User: The target is translationally-controlled tumor protein homolog from Aspergillus oryzae.

Target sequence: MIIYKDILTGDEIISDAFNLKEVDNILWEVDCRNITIGDENIQLEGANPSAEGEDDDAGGAGNAEQVLDIKHNFRLNDYPKLEKDEYKKAIKGYMKKVLAKLEEKKAPEETIKEFKENAQTALKRILANYKDYDVLVGESFGADAMHILINYREDGVTPYATFWKHGLEEYKV

Starting binder sequence: SDEGFEKLSGEDQKIVLRAREVLDELLEAAEEAYKKDPVYEGSVIGVKINMRLLKYGTPEQAEKIINSAERTIPEIREFLAKEEAAEQ

Backbone model:
Amino acid sequence: MIIYKDILTGDEIISDAFNLKEVDNILWEVDCRNITIGDENIQLEGANPSAEGEDDDAGGAGNAEQVLDIKHNFRLNDYPKLEKDEYKKAIKGYMKKVLAKLEEKKAPEETIKEFKENAQTALKRILANYKDYDVLVGESFGADAMHILINYREDGVTPYATFWKHGLEEYKV
Amino acid sequence: SDEGFEKLSGEDQKIVLRAREVLDELLEAAEEAYKKDPVYEGSVIGVKINMRLLKYGTPEQAEKIINSAERTIPEIREFLAKEEAAEQ
């Protein structure tokens, strides 16, 4: 199992236990699902449809807590959604820090080039869809944390998370 | 809100107040670092966001913020000390 840490904060934020889909040579997208926690274990409820907060019960938030699997597994925190212009400043500051960290760690020139060349295209697409995102950050609430973007797939029911590939550092478990 | 804060236990109120103090210290350090190196722009923005979050946050969020800031403040102050020495 490979754990991926936020290279700026050191928080563990995703792993290869999830299907990591590369997008635009610079992003990873991860399909997620809501899980139920409460009187039961945090394990998957799929084999037993009668779990608390059941999918059949649209108001199932009454007794059991539903939470995104990656949020629970990596102790991620909800983060306030910034106004678009404020986000644009924040993400540009983040990108400067990531680039500086890659250079400090002497990342391969091709890795640095990949980040520089693809960042603007990815940012343009994110900003175009910005209204649709919620944001999570790593456990530490670090001021430099990656903003993990949460949206739904076009089916309207599959949540997915977007990570900056170059803002992740591998840690083999 | 102030109403949420007043409903907290006295212990939890102390945690939230401590987080506010630590964030003020972190902001001062981060703004000074930003004056010397543009790479700290994101840090300043992130601290200001955390200050806004804390106004309506829980004691658990406040405790996480304290722990993160207490690790980060020394790192920034070390950077500032190195920059001051280099200017001498």

Advisor: All structures and binding effects here are computational predictions, not experimental measurements.

User: Is there any predicted binding penalty from I49L in the binder?

Advisor: None; it's a large predicted bonus. In the binder's third helix, L49 sits against the target's Y79, P80 and L82, just as I49 does, while binder N50 gains a hydrogen bond to Y79. Leucine branches farther from the backbone than isoleucine, which may let the helix settle more comfortably on this hydrophobic patch. This candidate becomes the best design so far.

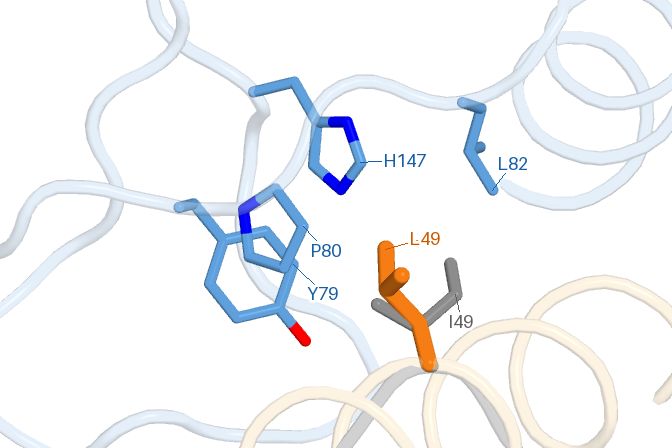
I49L beside target Y79, P80, L82 and H147, with the old side chain gray, the new one orange and target residues blue. Only one of the repeated predictions is pictured each time, with dashes for its possible hydrogen bonds; the discussion ignores those that don't recur across predictions.

User: Does L49I with N50K render the binder less effective at binding the target?

Advisor: Yes, far less effective in the prediction. Binder N50 hydrogen-bonds to target Y79 and the backbone of F141, but this candidate has no reliable placement. Lysine probably cannot reproduce those short polar links, although undoing the helpful leucine confounds its effect. L49 and N50 stay.

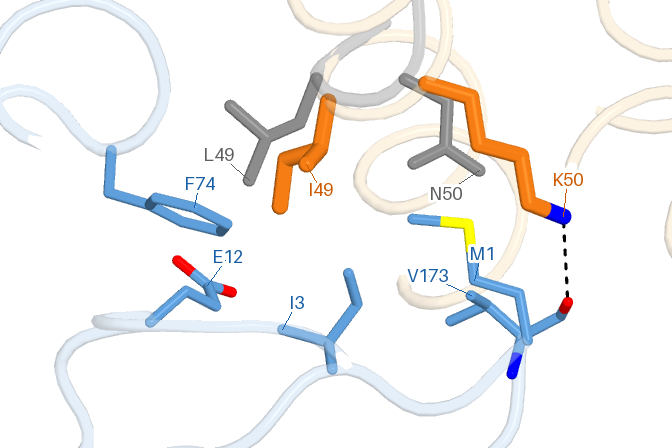
L49I and N50K, with the old binder overlaid on the new pose, near target M1, I3, E12, F74 and V173.

User: Does the candidate with I45E and S68N lose or gain affinity relative to the best design so far?

Advisor: Neither, as predicted affinity is about the same. Binder I45 lies against target K89 and A90; E45 keeps the K89 contact and adds a salt bridge to it. In the binder's fourth helix, S68 rests on target S140, whereas N68 only grazes the loop from S140 to A143. The effects could be small or could cancel, and neither change is kept.

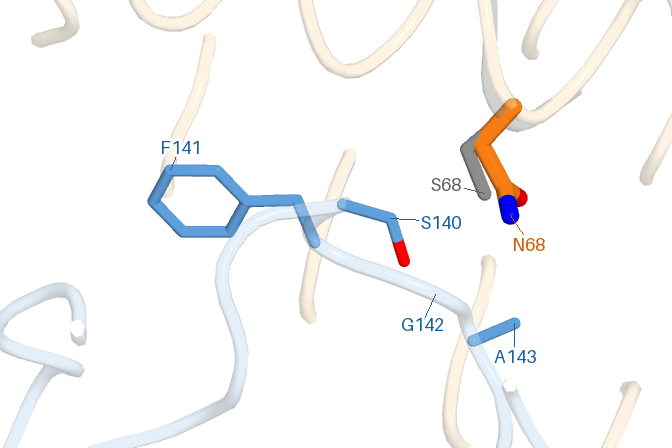
S68N beside target S140, F141, G142 and A143.

User: Verdict on Q61W?

Advisor: Probably detrimental to predicted binding. Binder Q61, in the fourth helix, touches target F141, and tryptophan reaches P80 as well. Among other shifts, binder L49 loses target Y79 and picks up E86, so the bulky ring may disturb the neighboring fit. Q61 stays.

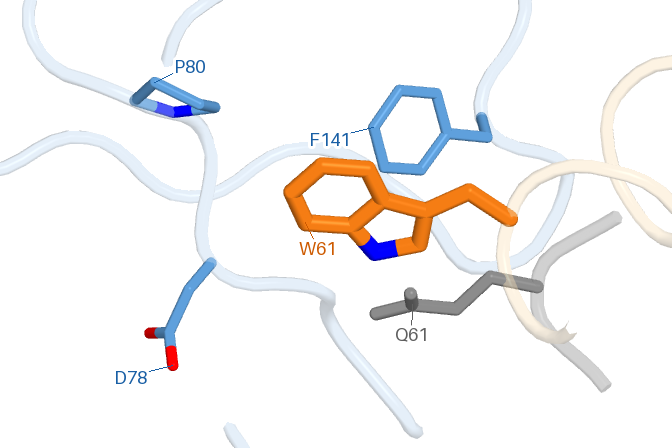
Q61W beside target D78, P80 and F141.

User: After E41Y and I65T, how well does this binder bind?

Advisor: Far less well than before, according to the prediction. Binder E41 forms a salt bridge with target K96, and binder I65 leans on target F141; with both replaced, the binding position is uncertain. Losing either the charge or the hydrophobic contact could matter, and the pair is discarded.

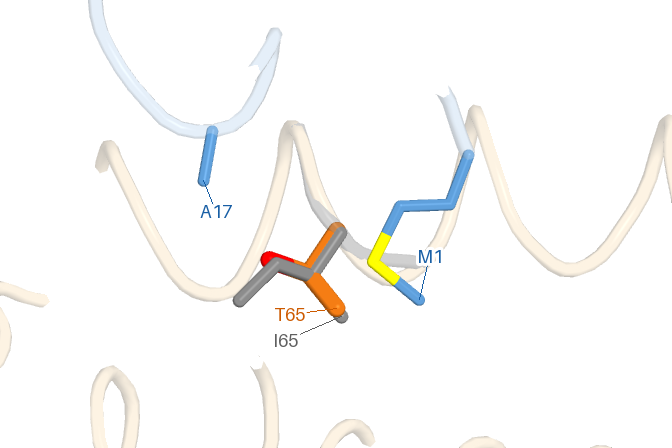
I65T, with the old binder overlaid on the new pose, near target M1 and A17.

User: True or false: compared with the best design so far, K64N changes binding very little.

Advisor: False; predicted binding deteriorates sharply. In the fourth helix, binder K64 hydrogen-bonds to target N77 and lies along F141, while the N64 candidate cannot be placed with confidence. Asparagine may be too short to supply both a polar tip and a hydrocarbon stretch against the ring. K64 stays.

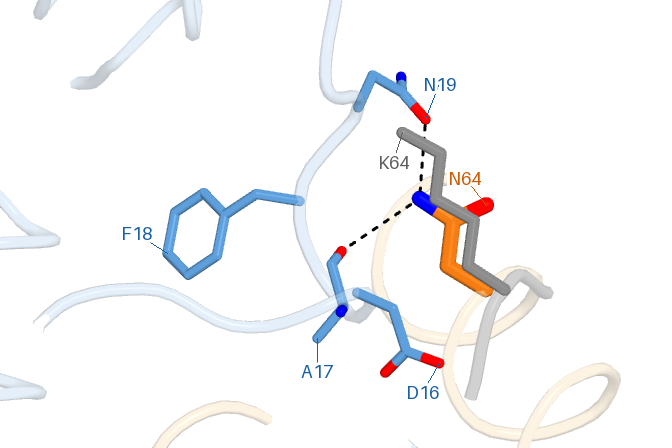
K64N, with the old binder overlaid on the new pose, near target D16, A17, F18 and N19.

User: Any binding penalty from S43E?

Advisor: Yes, a predicted penalty. Binder S43, in the third helix, hydrogen-bonds to target D144. Glutamate makes a salt bridge with target K97 and contacts A143 and D144, but brings its negative charge close to that of D144. Repulsion and extra bulk may outweigh the new bridge, and the binder's V39 and I65 lose their respective contacts with target K97 and F141. S43 stays.

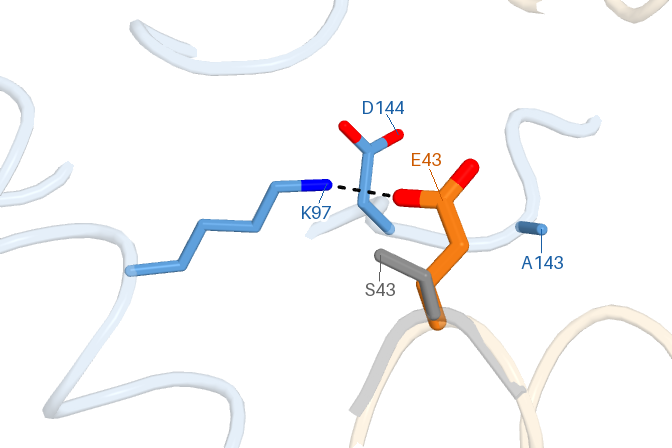
S43E beside target K97, A143 and D144.

User: Does E41Y alone make the binder less effective?

Advisor: No; it is predicted to be about equally effective. However, the binder adopts a different pose, with the salt bridge from E41 to target K96 gone and Y41 just brushing target Y171. This suggests I65T contributes to the earlier pair's loss, though the altered pose makes that inference tentative. E41 stays.

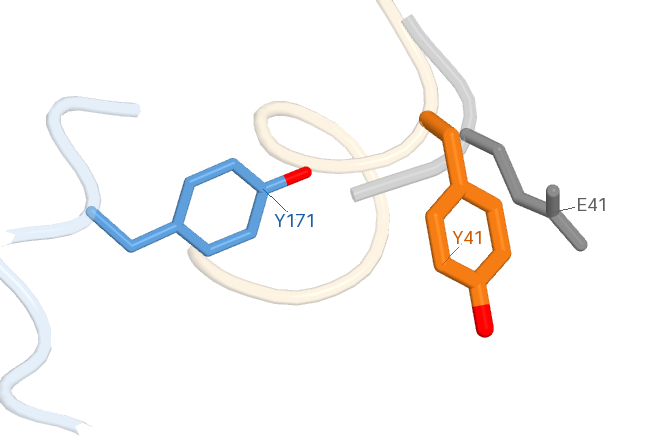
E41Y, with the old binder overlaid on the new pose, near target Y171.

User: Does the candidate with M51L and R52L lose or gain affinity?

Advisor: It gains predicted affinity. Both positions are in the binder's third helix, and neither M51 nor L51 has a consistent target contact. Binder R52 forms a salt bridge with target E86, whereas L52 only skims P80; binder S43 also gains a backbone hydrogen bond to target D144. These contacts don't clearly explain the gain, and neither change can take sole credit. Both join I49L in the best design so far.

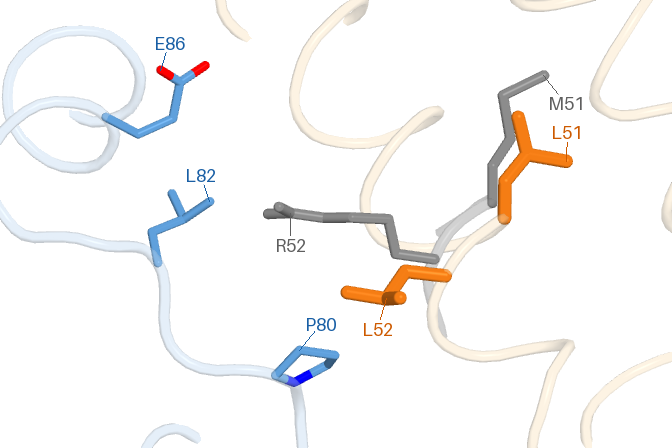
R52L and M51L with target P80, L82 and E86.

User: Verdict on V47S?

Advisor: Detrimental, by prediction. At this third-helix position, valine and serine alike make only glancing contact with target A143, and binder S43 gains a hydrogen bond to target K97. The contacts don't account for the loss; perhaps valine supports the binder's own fold. V47 stays.

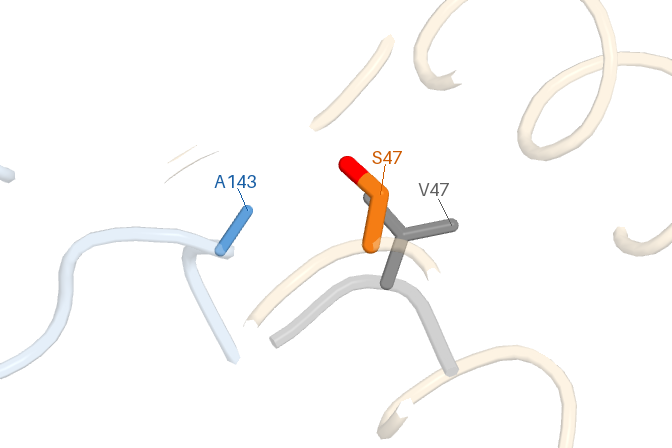
V47S beside target A143.

User: After S43M, how well does the binder bind?

Advisor: Probably less well than before, though the prediction leaves some doubt. Binder S43 hydrogen-bonds to target D144 through both side chain and backbone, while methionine simply rests against it. A nonpolar contact seems a poor substitute beside a carboxylate, so S43 stays.

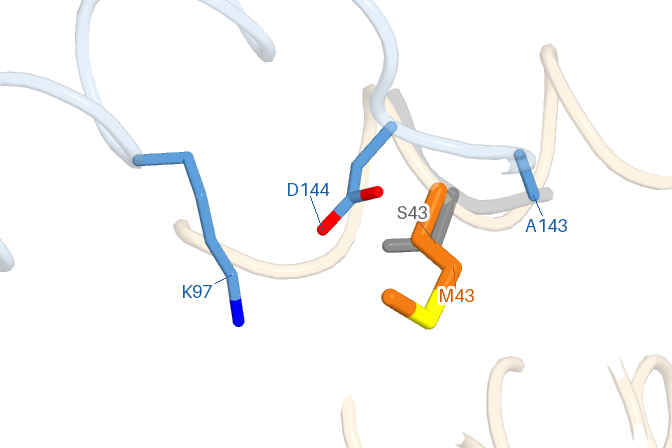
S43M beside target K97, A143 and D144.

User: True or false: S43K changes binding very little.

Advisor: False; computed binding deteriorates greatly. Binder K43 trades serine's hydrogen bonds to target D144 for a salt bridge, but puts a positive charge near target K97. With opposite charges flanking this site, glutamate and lysine each meet a like charge. Since neutral methionine probably loses too, a small hydrogen-bonding residue appears to fit best. S43 stays.

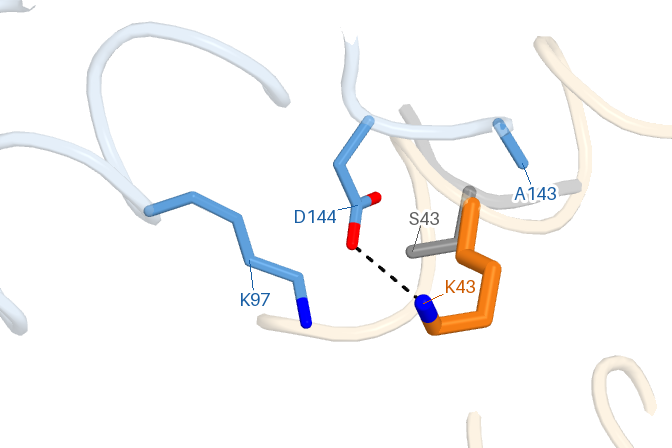
S43K beside target K97, A143 and D144.

User: Any binding penalty from V39M together with K64N?

Advisor: Yes, a penalty is predicted. In the third helix, binder M39 contacts target K96 and K97, as V39 does. Binder N64 gives up lysine's contact with target F141, instead touching S140 and hydrogen-bonding to the backbone of E139. Its earlier result makes K64N the likelier cause, and the pair is not carried forward.

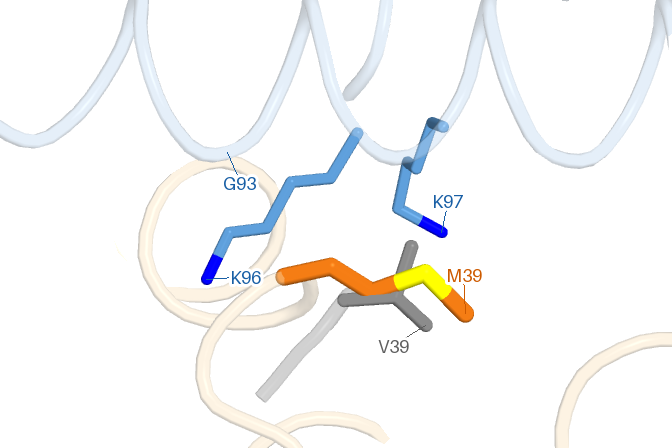
V39M beside target G93, K96 and K97.

User: Does S68N on its own render the binder less effective?

Advisor: Yes, less effective as modelled. Binder N68 keeps serine's contact with target S140 and adds a hydrogen bond to it, but binder S43 loses its backbone bond to target D144. The larger side chain may shift the binder along this loop, though the contacts leave the cause unclear. S68 stays.

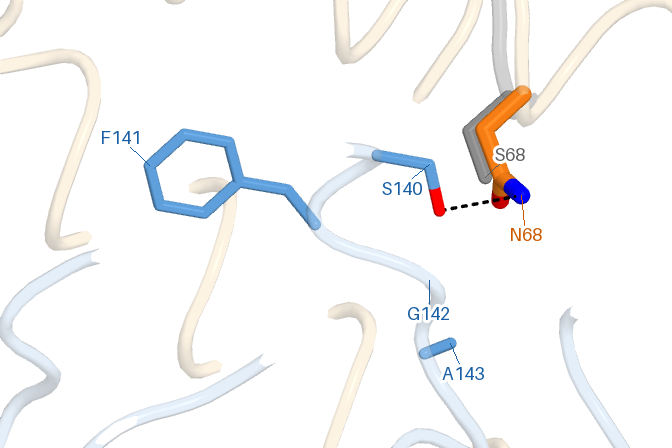
S68N beside target S140, F141, G142 and A143.

User: With L51 and L52 in place, does K64N alone lose or gain affinity?

Advisor: It loses a great deal of predicted affinity. Binder K64 lies against target F141, and with asparagine there is again no dependable pose. The same result on two backgrounds strengthens the inference that lysine's reach matters. K64 stays.

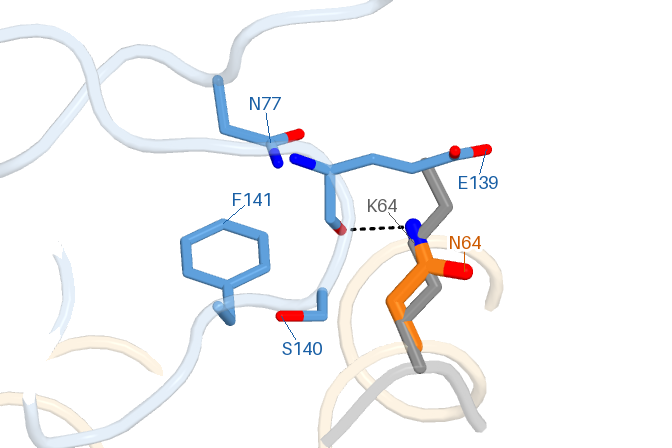
K64N with target N77, E139, S140 and F141.

User: Verdict on V47L with K64Y?

Advisor: Strongly detrimental in the prediction. Beforehand, binder V47 grazes target A143 and binder K64 meets target F141; afterward, the arrangement is too uncertain to assign contacts. A rigid aromatic ring may not fit where flexible lysine does, but V47L could also contribute. Neither is kept.

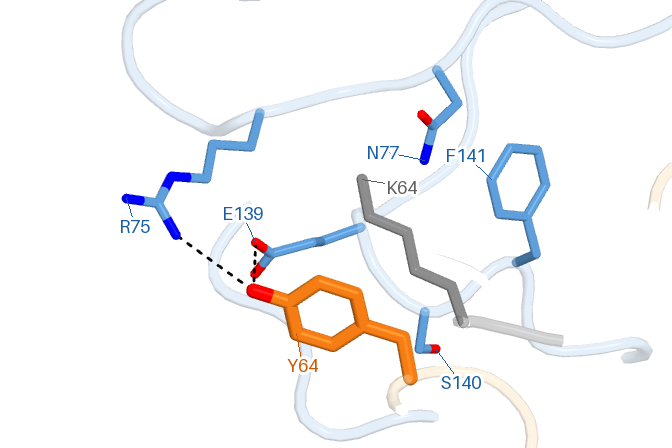
K64Y with target R75, N77, E139, S140 and F141.

User: After L49M and K64H, how well does the binder bind?

Advisor: It is expected to bind far less well. Binder M49 retains leucine's contacts with target Y79 and L82 and adds P80. Binder H64 touches target E139 and S140 in place of F141, and binder I45 loses target K89 and A90. Leaving F141 fits the other losses at position 64, but methionine's share is unknown. Both changes are dropped.

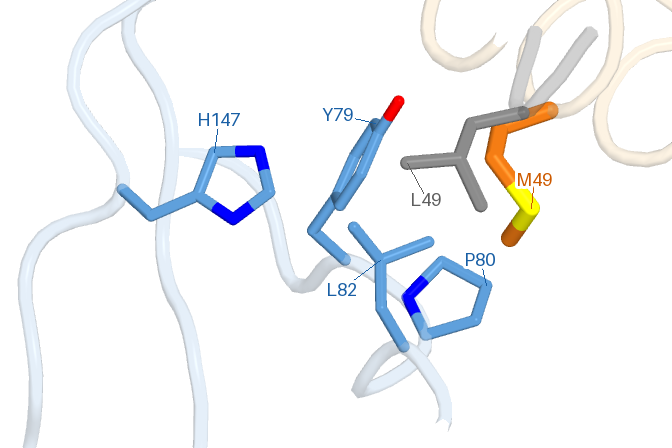
L49M beside target Y79, P80, L82 and H147.

User: True or false: compared with the best design so far, V39M alone changes binding very little.

Advisor: False; predicted binding improves. Binder M39 meets the same target residues as valine, K96 and K97. Elsewhere, binder E41 gains contact with target K89, and binder S43 loses its backbone bond to target D144. The contacts don't settle the reason, but flexible methionine may fit better along the lysines' hydrocarbon stems. V39M is kept, and this result points to K64N as the liability in their pairing.

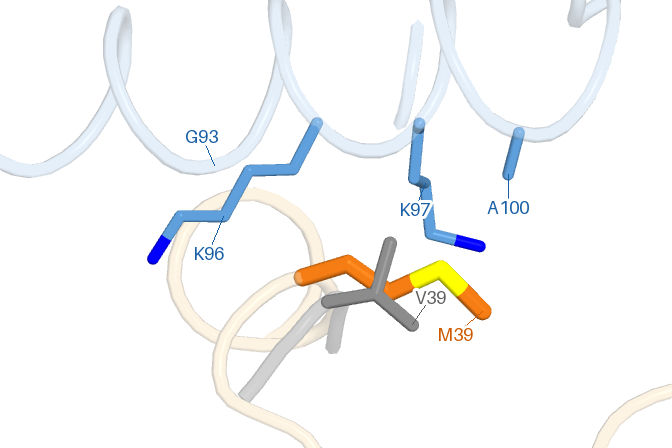
V39M beside target G93, K96, K97 and A100.

User: Which design is best overall?

Advisor: The one carrying V39M, I49L, M51L and R52L. Its predicted binding is far better than that of the starting design, and its interface is modelled with confidence.

Final binder sequence: SDEGFEKLSGEDQKIVLRAREVLDELLEAAEEAYKKDPMYEGSVIGVKLNLLLLKYGTPEQAEKIINSAERTIPEIREFLAKEEAAEQ

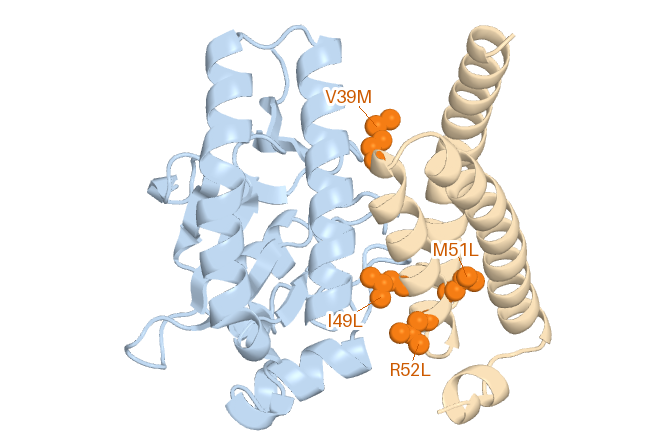
The whole final complex, with the target pale blue, the binder pale orange and side chains that differ from the start as orange spheres.

User: What does this target want from a binder?

Advisor: The predictions favor hydrophobic contact supported by short hydrogen bonds. In the binder's third helix, leucine at 49 covers target Y79 and L82, and asparagine at 50 bonds to Y79 and the F141 backbone. Binder G46 adds a backbone bond to Y79, binder L53 covers target P80 and F141, and binder I45 fits among target L82, E86, K89 and A90. Methionine is favored over valine at 39, against target K96 and K97, and a small serine at 43, beside target D144. Leucines at 51 and 52 are favored as a pair, despite little direct contact.

In the fourth helix, the binder's Q61, K64 and I65 gather around target F141, with the clearest support for a long lysine at 64, while binder S68 meets target S140.

The predictions disfavor charge, and probably bulk, at binder position 43, as well as serine at 47, asparagine at 64 or 68, and probably tryptophan at 61. N50K, I65T, V47L, L49M, K64Y and K64H appear only in losing pairs, so their individual effects are less certain. At 43 and 68, the predictions favor keeping a compact serine over adding a salt bridge or hydrogen bond with a larger side chain.